# An antibody Fv against a helical face of S-adenosylmethionine decarboxylase

Greasy phenylalanine and leucine side chains lie next to amides and charges on this mostly helical surface, so a binder has to cover the former without leaving the latter buried and unpaired. The target is the S-adenosylmethionine decarboxylase proenzyme of an unclassified Paenibacillus. All structures and binding effects here are computed, not measured, and may be mistaken.

Target: MQYSTFGRHTVVDVWGVDSSFLDNVDFLQLIMVNAAEKSSATVLSVIHKKFIPSGCSILVLLSESHLSIHTYPEEDFAAIDCYTCGKRVDPKIAIDYLVDILKPQKMYTKTLVRGSNEIVVLD

Starting Fv: VH: DVKLQESGGGSVKLGGSLKLSCVVSGFTFSEFRMSWVRQTPEKRLELVAVISDDGSEKYYPDNVKGRFTISRDNAENTLYLQMSSLKSEDTALYYCARSYYYLPPLDYWGQGTSVTVSS VL: DIQLTQSPASLAVSLGQRATISCRASQSVSYRGVDYMHWYQHKPGQPPKLLIKYADILQSGVPARFSGSGSGTDFTLNIHPVEEEDTATYYCQHSKGYPMTFGGGTKLEIK

This is the structural model for those sequences.
């Protein structure tokens, strides 16, 4: 029906997150998958890497594109991004789920609209 | 498509032994936690064994601990349940089921294999 | 051990109406903002089927007329509108810790 290159790409920096969450790869995988499914995205694959001495990266492949997190427990910080194709799956739903659980002291977010004449930043 | 097929059920006398098998396909077996769940004649569901993806961790509830052994052969895509010292309360329909790694909900179940323990 | 008590034990609901099934845990099944409660459907002659996970997350391939809610100790499965194929027994299960127990089941019939 609608053939579209439209997508929303939300990037989020979360600061002041409990470092025990950020170094717990098993718990992070759980909430990442739940966040994706809460947004009605379809999870295809999950890949992770735990780093020494701390921190991890988790990539969740979706039918609708991806959700990822990269954690820096020593800085109480994580970088999160969610890109979804089309208009059905809204990255904000997945991000809100994660933020509600992680409870950061500060967060910074931008949403990019992609797949049109230019990349548009939504404020 | 994800498929799980149990076998090895049957009738056995009190105190006897039986080994159940579950052959799987449609997913990378070695990445998944596996479970045996039974449904009693009263239609209650009971988790009876859990095994981690690499087989290094196992769980049994108290009522089967020491009598049941869960194992897996990742090269053959097969899950096993060795049952011994069988009691009448072990009469049930036995399902194998998988959990997505680190996610305990059982997202795919087999058709079940029946075990009847009689005097 | 955490005991799960389902109510009602059975119910009959007209086509198109709402079915509401309750599950109460003897102690909280929440941890760090996640509710470890799941719902299964078991139709005669078929394996159990996962419907809802972590209280309110719909399993892929499950119709949107199924929904879950609740937290802590009190959880609800809703089916609206109820359809003929929904005749089944429904079970809750927690995964807060071992033993990961099931509720006693609720038999739904369409009248």
């Amino acid at each position: 029906m609608q053939y579209s290159t439209f997508g929303r790409h939300t990037v989020v920096d979360v600061w002041g997150v409990d470092s025990s969450f950020l170094d717990n790869v098993d718990f992070l995988q759980l909430i990442m998958v739940n966040a994706a499914e809460k947004s009605s995205a379809t999870v295809l694959s999950v890949i992770h890497k735990k780093f020494i001495p701390s921190g991890c990266s988790i990539l969740v492949l979706l039918s609708e594109s991806h959700l990822s997190i990269h954690t820096y427990p020593e800085e109480d910080f994580a970088a999160i991004d969610c890109y979804t194709c089309g208009k059905r799956v809204d990255p904000k739903i997945a991000i809100d789920y994660l933020v509600d659980i992680l409870k950061p002291q500060k967060m910074y977010t931008k949403t990019l609209v992609r797949g049109s004449n230019e990349i548009v930043v939504l404020d | 498509d994800v498929k799980l097929q149990e076998s090895g059920g049957g009738s056995v006398k009190l105190g006897g032994s039986l080994k159940l098998s579950c052959v799987v396909s449609g997913f990378t077996f070695s990445e998944f936690r596996m479970s045996w769940v039974r449904q009693t004649p009263e239609k209650r569901l009971e988790l009876v064994a859990v095994i981690s993806d690499d087989g290094s961790e196992k769980y049994y509830p108290d009522n089967v601990k020491g009598r049941f052994t869960i194992s897996r052969d990742n090269a053959e895509n097969t899950l096993y349940l060795q049952m011994s010292s069988l009691k009448s309360e072990d009469t049930a329909l036995y399902y194998c089921a998988r959990s997505y790694y680190y996610l305990p909900p059982l997202d795919y179940w087999g058709q079940g294999t029946s075990v009847t323990v009689s005097s | 051990d955490i005991q799960l008590t389902q109510s009602p034990a059975s119910l009959a609901v007209s086509l198109g109406q709402r079915a509401t099934i309750s599950c109460r845990a003897s102690q909280s099944v929440s941890y760090r903002g996640v509710d470890y409660m799941h719902w299964y459907q078991h139709k005669p002659g078929q394996p159990p089927k996962l419907l809802i996970k972590y209280a309110d997350i719909l399993q892929s391939g499950v119709p949107a007329r199924f929904s879950g809610s609740g937290s802590g100790t009190d959880f609800t499965l809703n089916i609206h509108p109820v359809e003929e194929e929904d005749t089944a027994t429904y079970y809750c299960q927690h995964s807060k810790g071992y033993p990961m127990t099931f509720g006693g089941g609720t038999k739904l019939e369409i009248k």

Numbering is sequential along each chain. At the start, heavy-chain CDR-H3 touches target D26, Q29, L30 and V46. Light-chain CDR-L1 covers target F21, F27 and L30, while CDR-L2 and the adjoining framework meet target N34, E37 and K38. Each variant is made from, and compared with, the best so far, the working design.

## The aromatic patch and the charged rim

The light-chain V34Q/D56G variant is thought to be far less able to bind the target. In the working design, V34 in CDR-L1 rests on target F27 and D56 in CDR-L2 forms a salt bridge with target K38. The variant has no reliable pose, and either a polar group at the ring or the missing charge could be responsible.

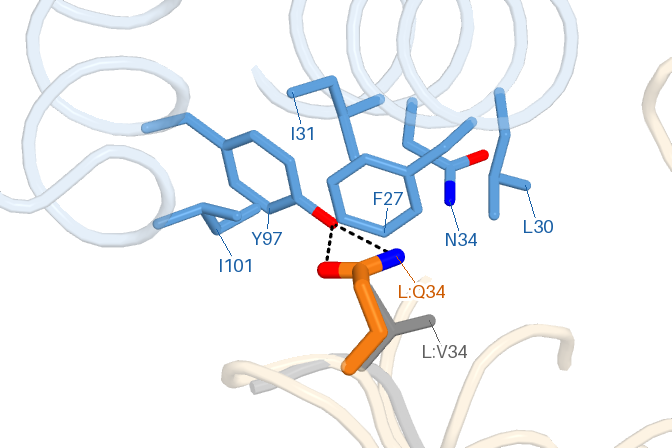
Light-chain V34Q near target F27, L30 and I31, with the old side chain gray, the new one orange and target residues blue. Dashes in these pictures mark polar contacts in a single prediction; the description keeps to bonds found in a majority of the models.

Under heavy-chain Y100L with light-chain V34L, the predicted interface becomes much weaker. Y100 in CDR-H3 lies against target V46, and V34 against target F27. Both replacements are hydrophobic, yet no dependable pose emerges, so shape may matter as well as greasiness.

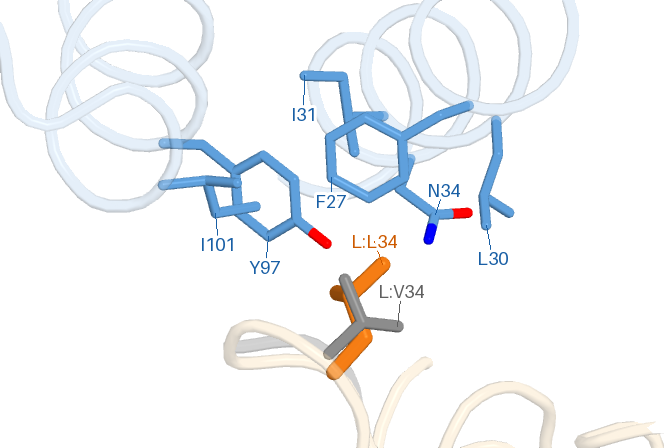
Light-chain V34L near target F27, L30 and I31.

Predicted binding, given heavy-chain Y100R with light-chain K53N, drops sharply. One swap puts a charge where a ring meets target V46, and the other removes the framework lysine that pairs with target E37. The model cannot place this variant convincingly, and either swap could be at fault.

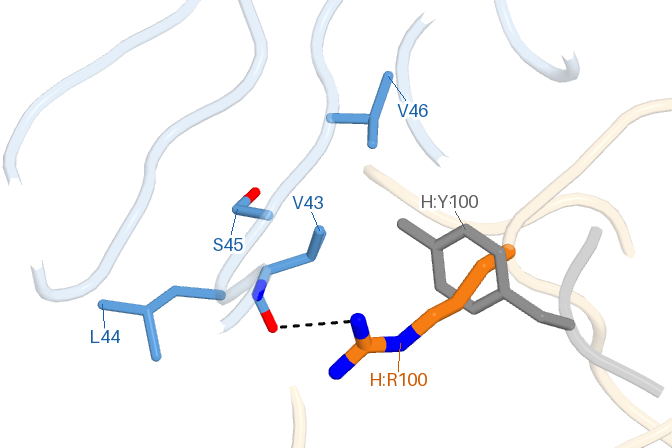
Heavy-chain Y100R beside target V43, L44, S45 and V46.

With light-chain R32A/I57L, the expected hold on the target is looser. R32 in CDR-L1 hydrogen-bonds to target S20 and lies across F21 and F27, well beyond an alanine's reach. I57 in CDR-L2 sits against target N34 and E37, but the pose is too uncertain to show what leucine does there.

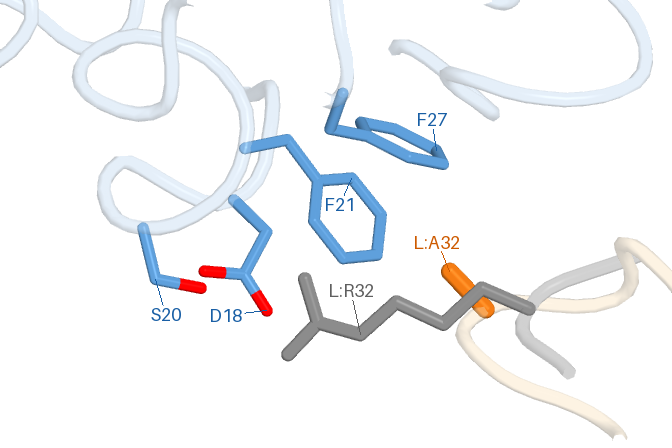
Light-chain R32A with target D18, S20, F21 and F27.

Introducing heavy-chain Y102H with light-chain R32N lowers the predicted affinity. Y102 in CDR-H3 touches target D26 and Q29, whereas the smaller histidine finds no lasting contact. Light-chain N32 still meets target F21 and F27 but loses the hydrogen bond to S20, so both positions appear to suffer from shorter reach.

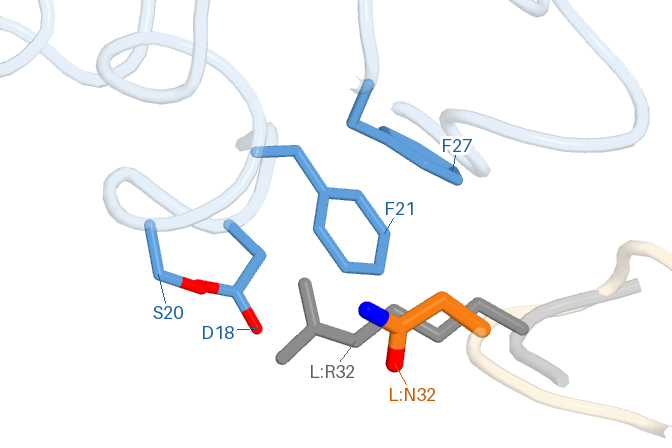
Light-chain R32N with target D18, S20, F21 and F27.

The light-chain D56W/I57S variant is predicted to be a much weaker binder than the working design, and its placement is unresolved. Tryptophan cannot replace the salt bridge to target K38, and serine offers little of isoleucine's bulk against target N34 and E37. As with glycine at this position, losing the aspartate's charge is a plausible contributor.

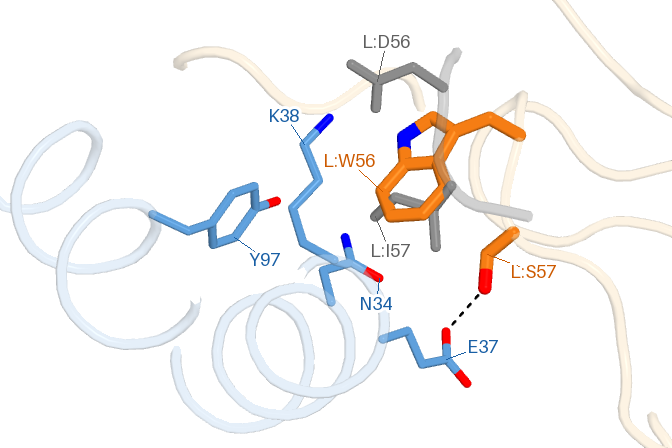
Light-chain D56W/I57S with target N34, E37, K38 and Y97.

## CDR-H3 and its neighbors along the helix

The heavy-chain D53T/L103Q variant is thought to be better able to bind, and it becomes the working design. L103 in CDR-H3 simply leans on target L30. Glutamine keeps that contact, adds target V33, and hydrogen-bonds to N34 and the backbone of L30. Heavy-chain Y102 also gains target V33, and light-chain I57 gains target Y97.

An amide on a nonpolar stem suits this mixed surface, and heavy-chain position 53 in CDR-H2 has no steady contact before or after. Glutamine is therefore the likelier cause, although the swaps are not tested separately.

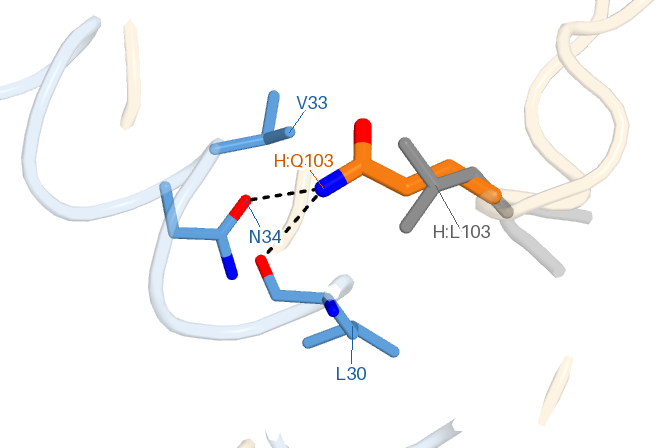
Heavy-chain L103Q with target L30, V33 and N34.

Under heavy-chain Q103E with light-chain Y98N, the modelled interface becomes far weaker, with no trustworthy pose. Glutamate cannot donate hydrogen bonds as glutamine does, and it brings negative charge near target E37. Y98 in CDR-L3 has no steady target contact, but that does not clear its swap of blame.

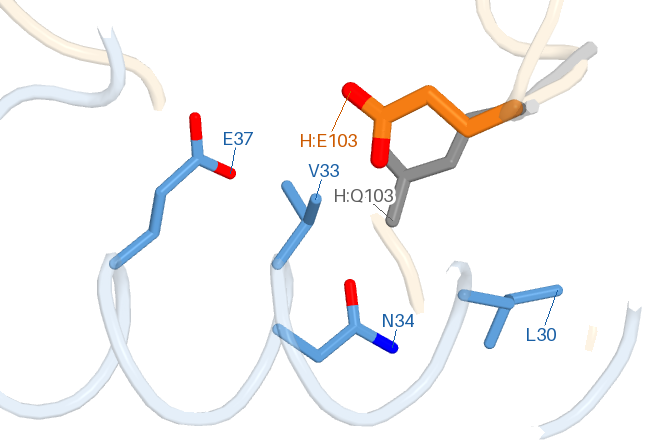
Heavy-chain Q103E, laid onto the earlier design's pose, with target L30, V33, N34 and E37.

Computed binding, given heavy-chain Y102V with light-chain Y36L, falls. Valine keeps target Q29 and V33 but no longer reaches V46, and leucine only grazes target L30, on which Y36 in CDR-L1 rests. Light-chain Y31 picks up target F27, while heavy-chain Q103 loses its backbone hydrogen bond. The smaller side chains seem to underfill the space.

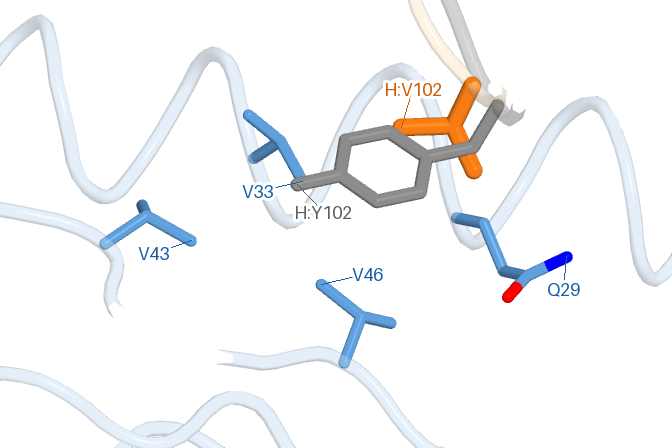
Heavy-chain Y102V with target Q29, V33, V43 and V46.

With light-chain Y98R alone, the predicted hold is much looser and no credible pose remains. Contacts do not explain this, since Y98 makes no steady one with the target. The ring may support the neighboring loops, which would also fit the result for the variant carrying asparagine here.

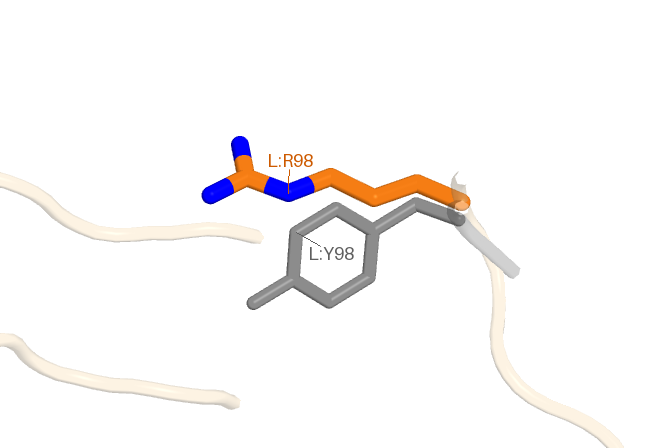
Light-chain Y98R, laid onto the earlier design's pose, with no target residue close enough to draw.

Introducing heavy-chain Y101L with light-chain Y54N reduces the expected affinity. In CDR-H3, Y101's hydrogen bond to target Q29 gives way to leucine packing on Q29 and V33. In CDR-L2, Y54's cover of target L30 and N34 shrinks to a hydrogen bond with N34. Heavy-chain Y102 also shifts from target V33 and V46 to D26, and Q103 loses its backbone bond, so the new contacts apparently do not repay the lost ones.

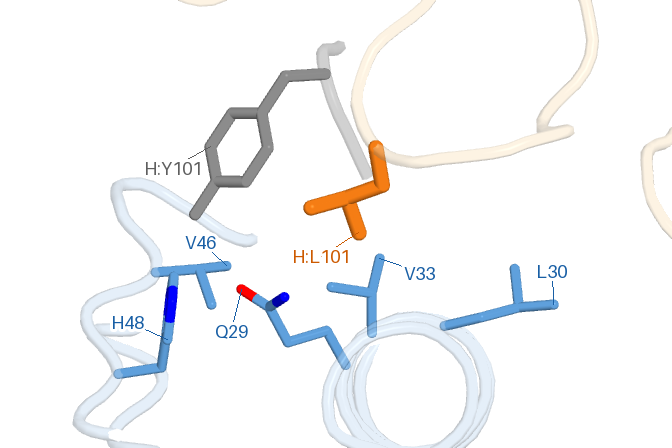
Heavy-chain Y101L with target Q29, L30, V33, V46 and H48.

## Around target L30 and the periphery

The variant with heavy-chain P105A and light-chain Y36F is a stronger predicted binder, and both swaps are carried forward. Phenylalanine stays on target L30 without the hydroxyl, which may suit that nonpolar spot. Position 105 in CDR-H3 has no steady contact either way, though removing proline could let the loop adjust, so the credit is undecided. Heavy-chain Q103 trades its backbone bond for one to target E37, light-chain Y31 gains target F27, and light-chain I57 leaves target Y97.

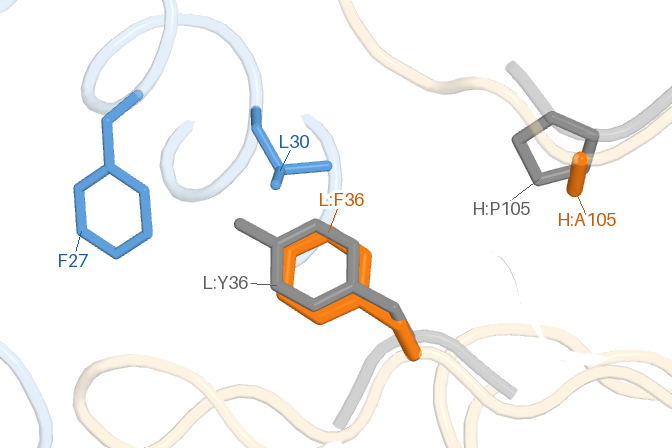
Light-chain Y36F and heavy-chain P105A with target F27 and L30.

The variant combining heavy-chain Y101N with light-chain K53G is thought to be less able to bind. Y101's packing and hydrogen bond with target Q29 disappear, as does K53's salt bridge with target E37. Neither replacement holds a contact, and the return of light-chain I57 to target Y97 seems too little to compensate.

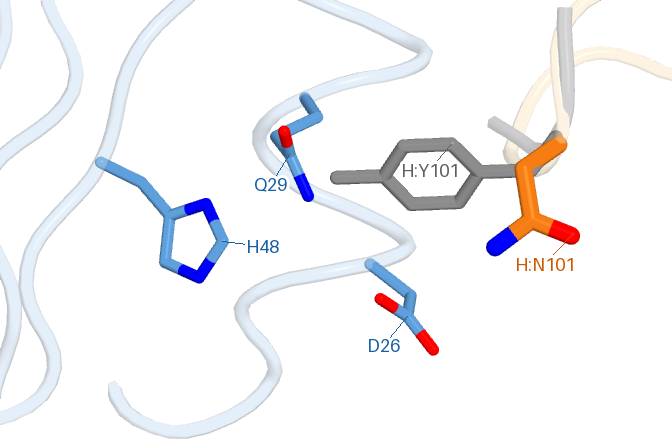
Heavy-chain Y101N with target D26, Q29 and H48.

Under light-chain F36I/Y54G, the computed interface weakens. Both rings lie on target L30, which isoleucine just brushes, while glycine gives up both L30 and N34. Heavy-chain Q103 also loses target E37, and light-chain R32 loses the salt bridge it has by now formed with target D18. Uncovering L30 may loosen the surrounding fit.

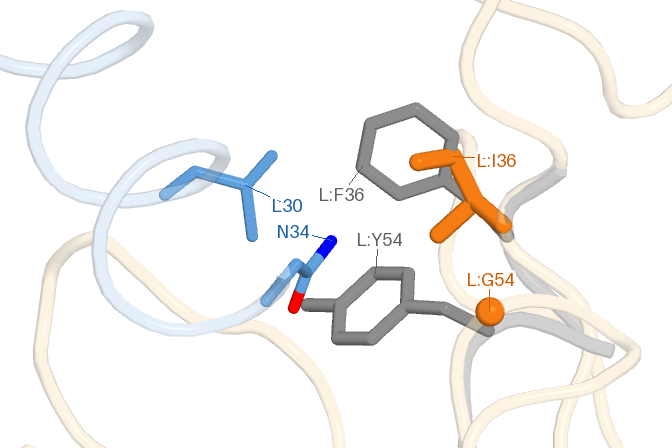
Light-chain F36I/Y54G with target L30 and N34.

Predicted binding, given heavy-chain Y102W with light-chain V34L, drops steeply. Tryptophan keeps target Q29 and V33 and adds D26 and L30, but abandons V46. Leucine meets target L30 instead of F27. The links from heavy-chain Q103 to target E37 and from light-chain R32 to target D18 both break, suggesting that extra bulk displaces the loops.

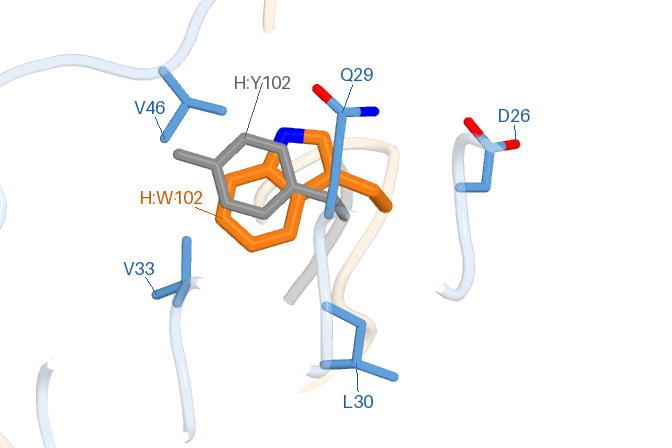
Heavy-chain Y102W with target D26, Q29, L30, V33 and V46.

With heavy-chain R33Q alone, the expected hold is tighter, and the swap is kept. This CDR-H1 position has no steady target contact as either residue, and heavy-chain Y101 even loses its hydrogen bond to target Q29. The contacts leave the gain unexplained, though an indirect effect of removing the charge is possible.

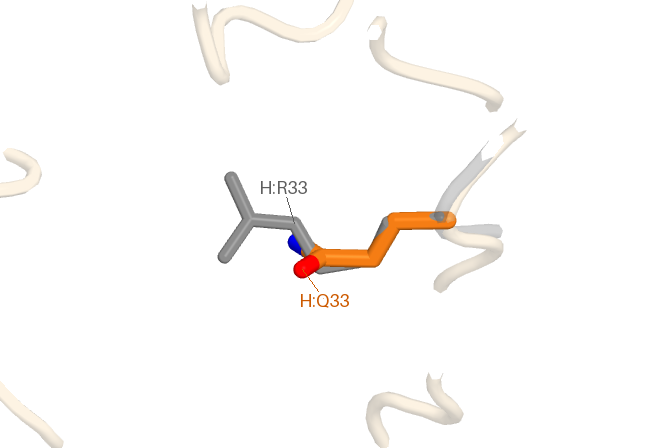
Heavy-chain R33Q, with no target residue close enough to draw.

## The complex as a whole

The best design carries heavy-chain R33Q/D53T/L103Q/P105A and light-chain Y36F. It is predicted to bind far better than the start, with a confidently modelled interface.

Final Fv: VH: DVKLQESGGGSVKLGGSLKLSCVVSGFTFSEFQMSWVRQTPEKRLELVAVISTDGSEKYYPDNVKGRFTISRDNAENTLYLQMSSLKSEDTALYYCARSYYYQPALDYWGQGTSVTVSS VL: DIQLTQSPASLAVSLGQRATISCRASQSVSYRGVDFMHWYQHKPGQPPKLLIKYADILQSGVPARFSGSGSGTDFTLNIHPVEEEDTATYYCQHSKGYPMTFGGGTKLEIK

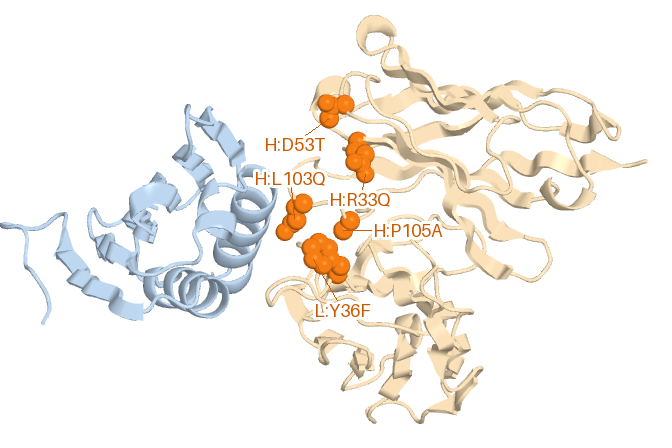
The final complex, with the target pale blue, the binder pale orange and side chains that differ from the start as orange spheres.

Most swaps come in pairs, so preferences at single positions are largely inferred. At the center, the predictions favor rings over target L30, namely light-chain F36 and Y54, with the neutral amide of heavy-chain Q103 reaching target N34 and E37. Heavy-chain position 102 does best as tyrosine, spanning target Q29, V33 and V46. Target F27 is covered by light-chain Y31, a compact V34 and the long stem of R32.

At the rim, the predictions favor complementary charges: light-chain R32, K53 and D56 against target D18, E37 and K38 respectively, with light-chain I57 packed alongside. They argue against stripping those charges, shrinking the rings over target L30, enlarging light-chain V34, or replacing heavy-chain Y100 and Y101. Light-chain Y98 is also best left alone, even though it makes no steady contact with the target.